Interviewer: The target is a tail terminator from unclassified Caudoviricetes: MSFPDPTVTARAYLTPRLDAPVFLDEPDSDTYDYREPCVIINDVGSRVLYQGVFLDAFLHFDVRGVSRETCEILAGRVRDLMNAWESVDSSVVIQDGKDFPKWSPEADRRIPAYEFSFRAWLRPSTK

The starting minibinder is: HLSLAEIKEKIKELREEEKEFLKGIKAELKREEAEALREADEAGASEREKERIREFYKDEWKDNKKVAKKMYKKMIKEVEEAS

Structure prediction before any mutation:
């Protein structure tokens, strides 16, 4: 009995439901065209709760695309999917899904992007 | 397939676990609040600043209680559906 990596769990949920790839790290520029849409998930402060009963997962989503408009649409879809996660997975309860996607382009590489945070409790993978 | 008696026993166990979890997390939040207030007091914090700390922990307890109850409700439903 152990907690799965919450970013891995979230990626597994999102991947079949999106047309864009979901990464757990910055994609290698040699193998992925940064102009293509994608989602990057980061763990920004997940914590094990009281004696390891639940995992309080705190995740960040960086949603990229070819334009501001495509980023906004994809980010909205990702946010909607994350807020539906607890209805699909009995091991998940959303604590805070209120964060709205914010325009957050990467200035140095000029990559259009939206970002938002999300927080949910997860059960252990095997009870 | 679980018998009706086995289902009832598992649900009883989950309700007891819920109570223990809630007592535990509440105690942890009370400890954290007390420490935050002590540190604030030592730093010369105003009564307004201390009240913001109390409100933060009140909200944290409310949110944690809500999420925990929802999680245990899902776990109980799984047991009921295993019949």
């Amino acid at each position: 009995m152990s907690f799965p990596d919450p970013t891995v769990t979230a990626r597994a949920y999102l991947t079949p439901r999106l047309d864009a790839p979901v990464f757990l790290d910055e994609p290698d520029s040699d193998t992925y065209d940064y102009r293509e849409p994608c989602v990057i998930i980061n763990d920004v402060g997940s914590r094990v709760l009281y004696q390891g009963v639940f995992l309080d997962a705190f995740l960040h989503f960086d949603v990229r695309g070819v334009s501001r408009e495509t980023c906004e649409i994809l980010a909205g879809r990702v946010r909607d999917l994350m807020n539906a996660w607890e209805s699909v997975d009995s091991s998940v309860v959303i604590q805070d899904g209120k964060d709205f996607p914010k325009w957050s382009p990467e200035a140095d590489r000029r990559i259009p992007a939206y970002e938002f945070s999300f927080r949910a409790w997860l059960r252990p993978s095997t009870k | 397939h679980l018998s009706l008696a086995e289902i009832k026993e598992k649900i009883k166990e989950l309700r007891e676990e819920e109570k223990e979890f809630l007592k535990g997390i509440k105690a942890e939040l009370k400890r954290e609040e007390a420490e935050a207030l002590r540190e604030a007091d030592e730093a010369g914090a105003s009564e307004r600043e201390k009240e913001r700390i109390r409100e933060f922990y009140k909200d944290e307890w409310k949110d944690n209680k809500k999420v925990a109850k929802k999680m245990y409700k899902k776990m109980i439903k799984e047991v009921e559906e295993a019949s």

What is the site like?

Designer: It is mostly strands and loops. Binder helix 1 sets F21 against target Y50, V53, F54 and W121, while helix 2 covers target F54, V93 and W121 and reaches the polar residues around them. All structures and binding effects here are inferred by computation, not observed.

Interviewer: What happens with F21->Y, V67->A and Y72->F?

Designer: Predicted binding is far weaker. Originally, binder F21 and Y72 meet target F54, and binder V67 rests on target V93, Q95 and W121. The variant cannot be placed reliably, so contacts cannot show which mutation matters.

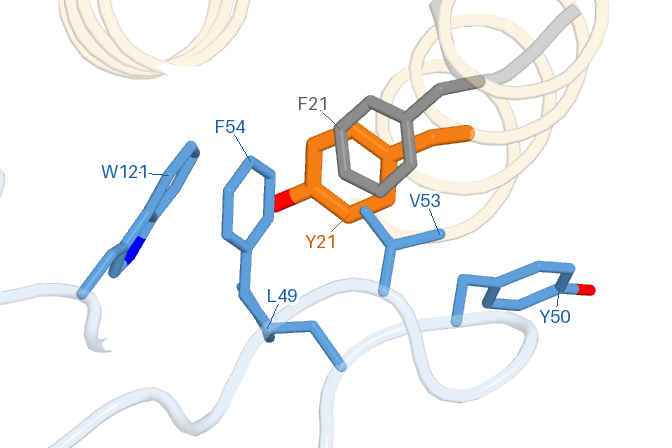
F21->Y near target Y50, F54 and W121, with the old side chain gray, the new orange and target residues blue. In every panel, a dashed line is a polar contact in that particular model; only those that persist from model to model count as bonds in the text.

Interviewer: And E28->Q, N64->S and K74->N?

Designer: This is expected to be a stronger binder and becomes the working design. Position 28 goes from leaning on target Y50 to hydrogen bonding with its backbone, and S64 stays against target W121. N74 trades backbone bonds to target E86, D89 and V92 for one to S90. Binder E60 also gains a salt bridge to target R119. No single mutation can be credited.

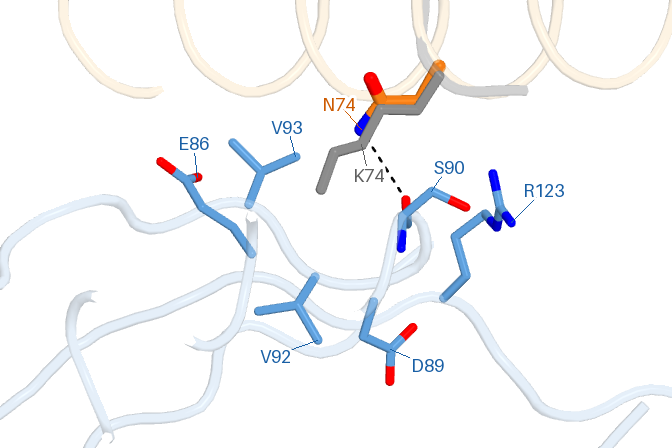
K74->N near target E86, D89, S90 and V92.

Interviewer: What about F21->E, E32->D and V67->I?

Designer: The trial is far inferior by the score. D32 and I67 keep their partners, but position 21 loses target L49, Y50, V53 and W121, retaining only F54. A carboxylate probably suits this hydrophobic patch poorly.

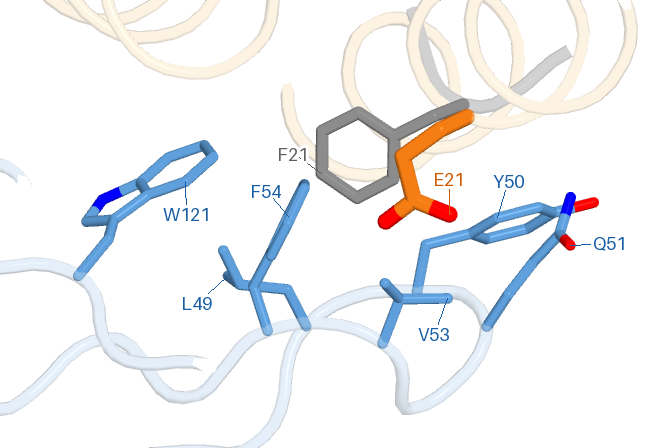
F21->E near target L49, Y50, V53, F54 and W121.

Interviewer: How do S64->M, V67->I and N74->T fare?

Designer: They are predicted to be strongly deleterious, with no dependable binding geometry. Methionine may crowd target W121 where the small serine fits, though that is conjecture.

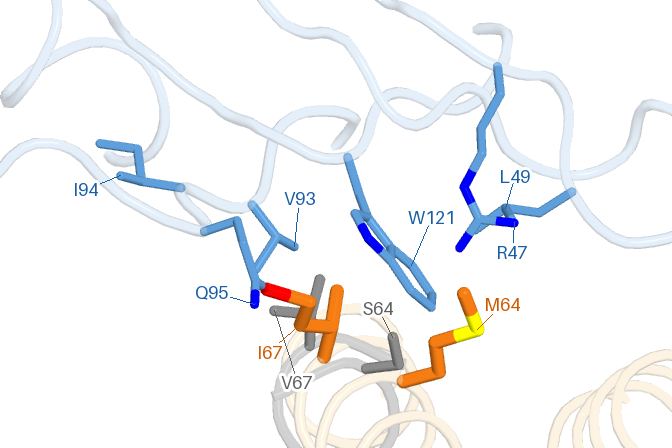
V67->I and S64->M near target V93, Q95 and W121.

Interviewer: And I25->L, F56->W and V67->T?

Designer: Predicted binding is stronger, so all three join the working design. Position 25 shifts from target L49 to W121, while binder W56 makes no lasting contact. Threonine, about the size of valine, stays against target V93 and W121 and adds a hydrogen bond to target Q95. Binder S64 now bonds to that glutamine too. Small hydroxyl side chains plausibly suit this border between polar and nonpolar surface.

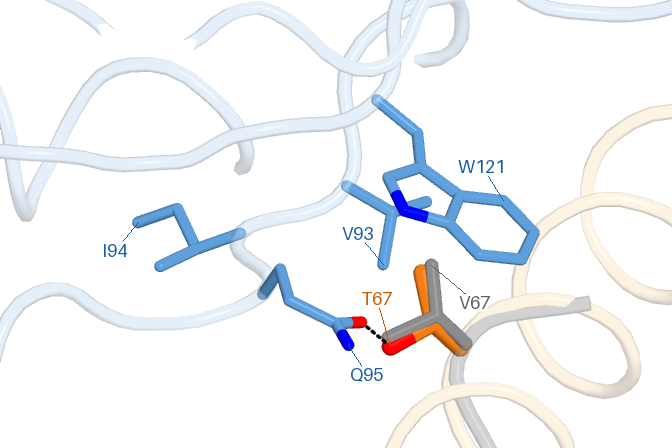
V67->T near target V93, Q95 and W121.

Interviewer: What comes of E20->V, F21->M and E60->R?

Designer: A much weaker binder is expected. Position 20 remains peripheral, but M21 loses target L49 and V53. Position 60 swaps salt bridges with target R47 and R119 for one with D56, leaving a positive charge beside both arginines, which probably repel it.

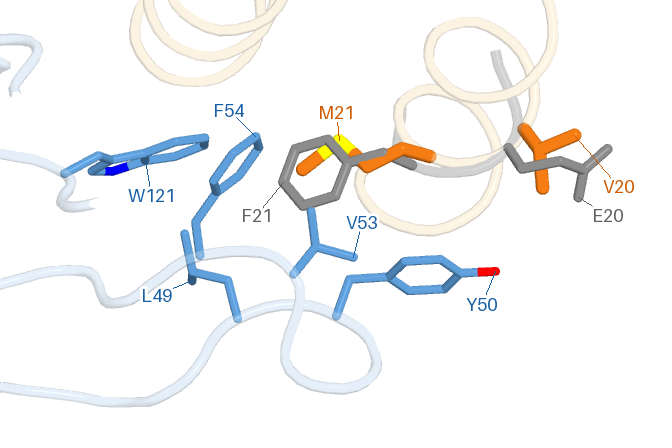
F21->M and E20->V near target L49, Y50 and V53.

Interviewer: And E9->A, S64->D and T67->A?

Designer: That combination is inferior by the score. Position 9 is off the interface, and D64 keeps serine's contacts. A67 loses target V93 and the bond to Q95, suggesting alanine is too small to bridge them.

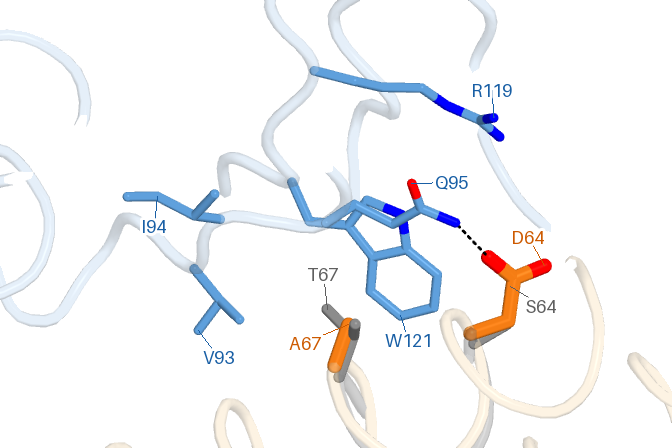
T67->A and S64->D near target V93, Q95 and W121.

Interviewer: What do E32->Q, D63->L and E78->Q do?

Designer: They weaken predicted binding. Position 32 loses its salt bridge to target R47. Q78 hydrogen bonds to target S90 and R123 but no longer pairs charges with the arginine. Position 63 only grazes target Q95 either way, so the lost salt bridges are the likelier cause.

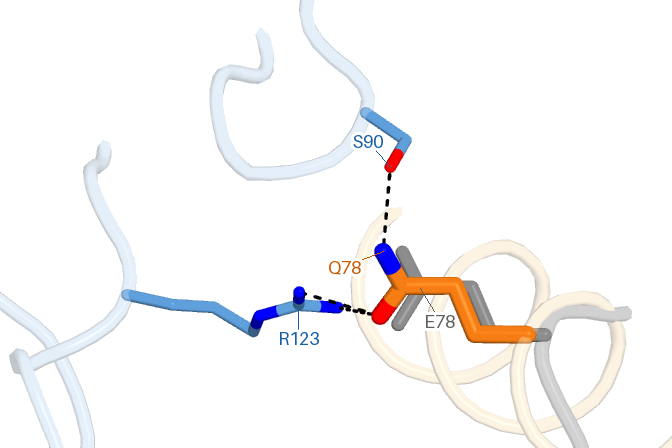
E78->Q near target S90 and R123.

Interviewer: How about E32->W, T67->W and N74->V?

Designer: Predicted binding is much weaker, and the binder's placement is uncertain. The original residues make polar links to target R47, Q95 and S90, which these hydrophobic replacements probably cannot reproduce.

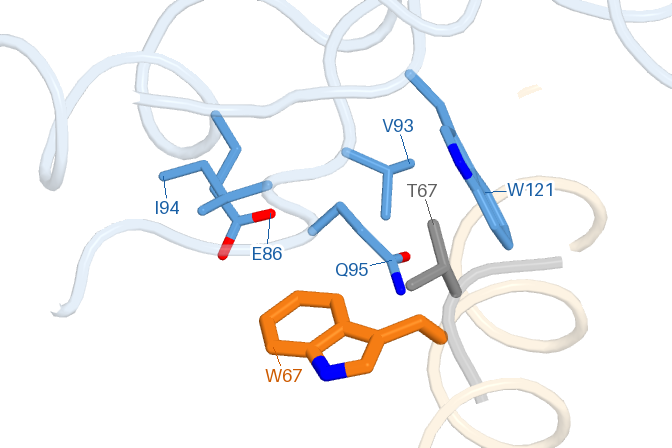
T67->W near target V93, Q95 and W121.

Interviewer: And L29->N, E32->F and K70->S?

Designer: These are predicted to be deleterious. Position 29 has little contact to lose, but the salt bridges from 32 to target R47 and from 70 to target E86 both disappear, although S70 still meets target V93. Charge pairing again seems useful.

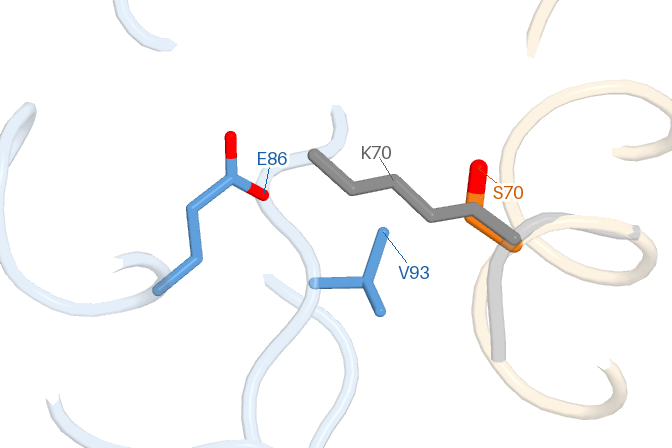
K70->S near target E86 and V93.

Interviewer: What about Q28->E, T67->V and N74->R?

Designer: This is expected to be a weaker binder. R74 bonds to the backbone of target E86, S90 and V92, but E28 loses the bond to target Y50, and binder positions 64 and 67 both stop bonding to target Q95. Arginine's added contacts apparently do not compensate.

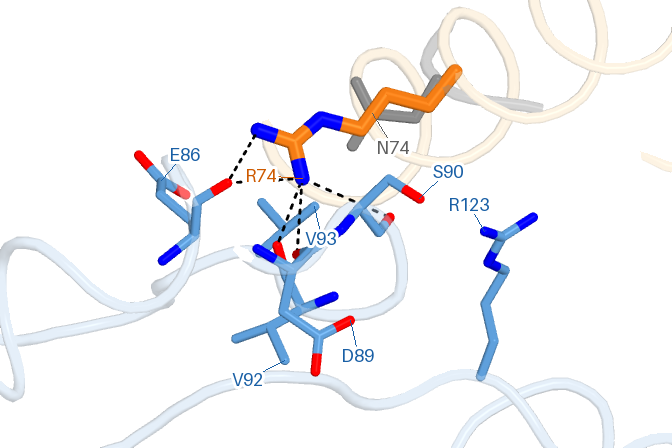
N74->R near target E86, S90 and V92.

Interviewer: And E20->K, F21->Y and E78->V?

Designer: By the score, they are far inferior, and no trustworthy complex emerges. Valine cannot form glutamate's salt bridge with target R123. Both trials containing Y21 lack a reliable placement, hinting that its hydroxyl fits poorly, but neither isolates it.

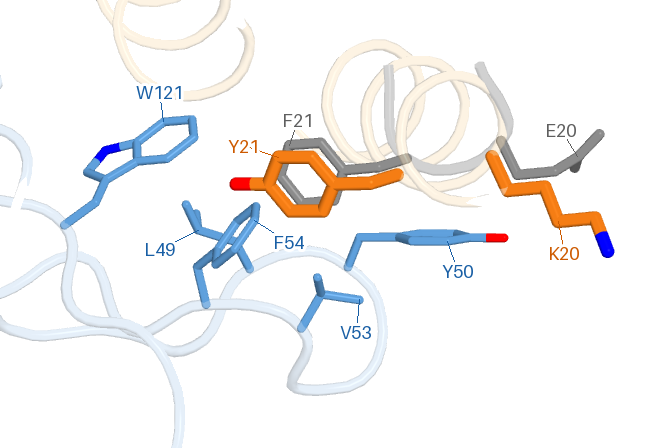
F21->Y and E20->K, overlaid on the working design's pose, near target Y50, F54 and W121.

Interviewer: What happens with L25->A, E32->Y and E60->P?

Designer: Much weaker binding is predicted. A25 no longer reaches target W121, and the salt bridges to target R47 and R119 vanish. Proline may also distort helix 2.

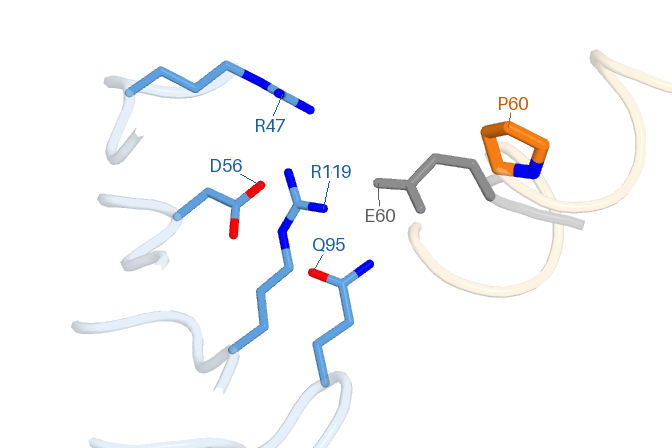
E60->P near target R47, D56 and R119.

Interviewer: And F21->V, Q28->K and A68->L?

Designer: The set is predicted to be highly deleterious. V21 retains only target Y50, and K28 gives up a backbone bond while bringing positive charge near target R47. L68 still meets target W121, but binder L25 loses it. Valine seems too small to cover the aromatic patch.

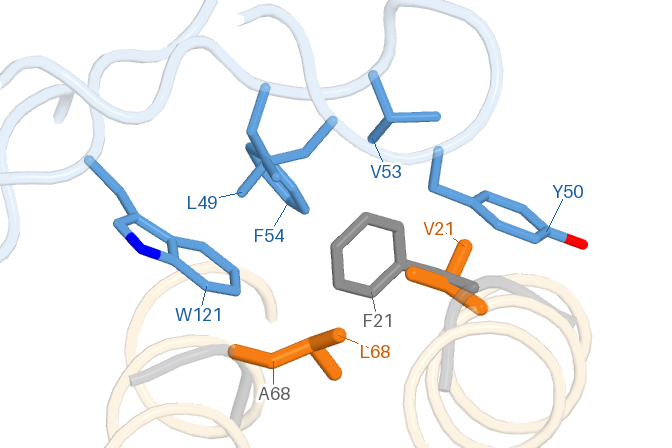
F21->V and A68->L near target Y50, F54 and W121.

Interviewer: How do S64->H, Y72->N and E78->N compare?

Designer: They are expected to give a far weaker binder. The old side chains engage target Q95, W121, F54, S90 and R123. With no credible arrangement for the variant, the cause stays unresolved.

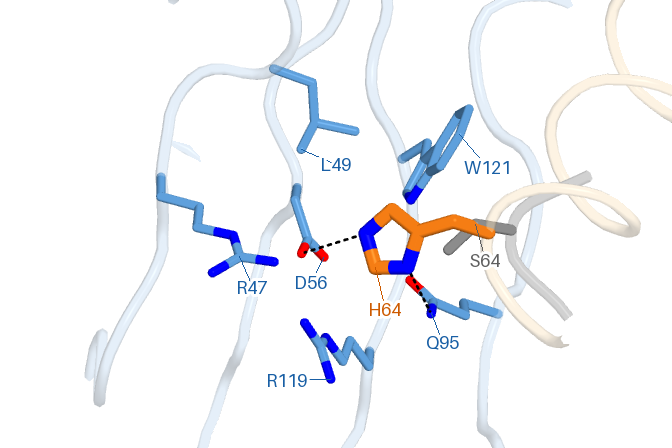
S64->H near target Q95, R119 and W121.

Interviewer: And E20->R, G24->F and N74->D?

Designer: Predicted binding is weaker. R20 stays marginal and F24 gains contact with target Y50, but D74 loses the backbone bond to target S90, perhaps because aspartate lacks asparagine's hydrogen bond donor. Binder Q28 and K70 also lose their polar links.

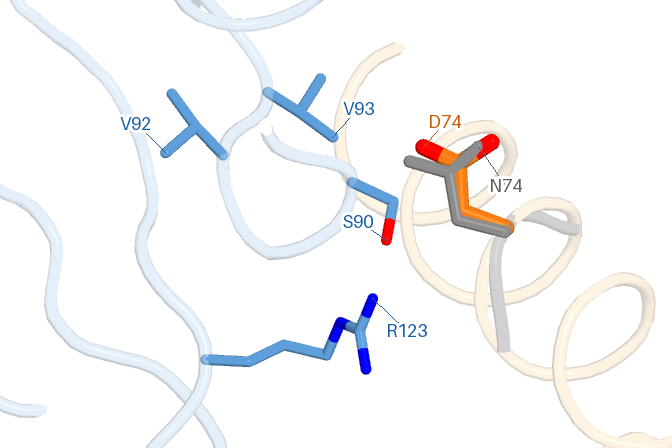
N74->D near target S90, V93 and R123.

Interviewer: Which design comes out best overall?

Designer: The one carrying E28->Q, N64->S, K74->N, I25->L, F56->W and V67->T. It has a confidently modelled interface and stronger predicted binding than the start: HLSLAEIKEKIKELREEEKEFLKGLKAQLKREEAEALREADEAGASEREKERIREWYKDEWKDSKKTAKKMYKNMIKEVEEAS

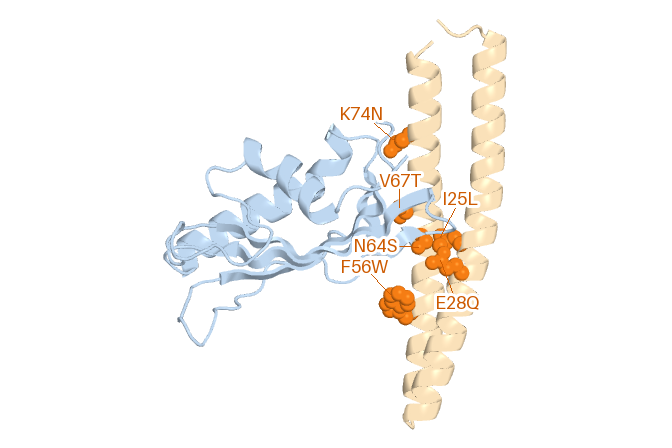
The final complex, with the target pale blue, the binder pale orange and mutated side chains as orange spheres.

Interviewer: What does this target want from a binder?

Designer: The predictions favor a hydrophobic center, with binder F21, L25, A68, M71, Y72 and M75 around target F54 and W121. Beside it, they favor small hydroxyl residues at 64 and 67 for target Q95, and amides at 28 and 74 for the target backbone. Complementary charges complete the interface: glutamates at 32, 60 and 78 for target R47, R119 and R123, and lysine at 70 for target E86.

They disfavor replacing F21, adding bulk at 64 or 67, and removing or reversing those charges. Since every trial combines mutations, each preference remains an inference.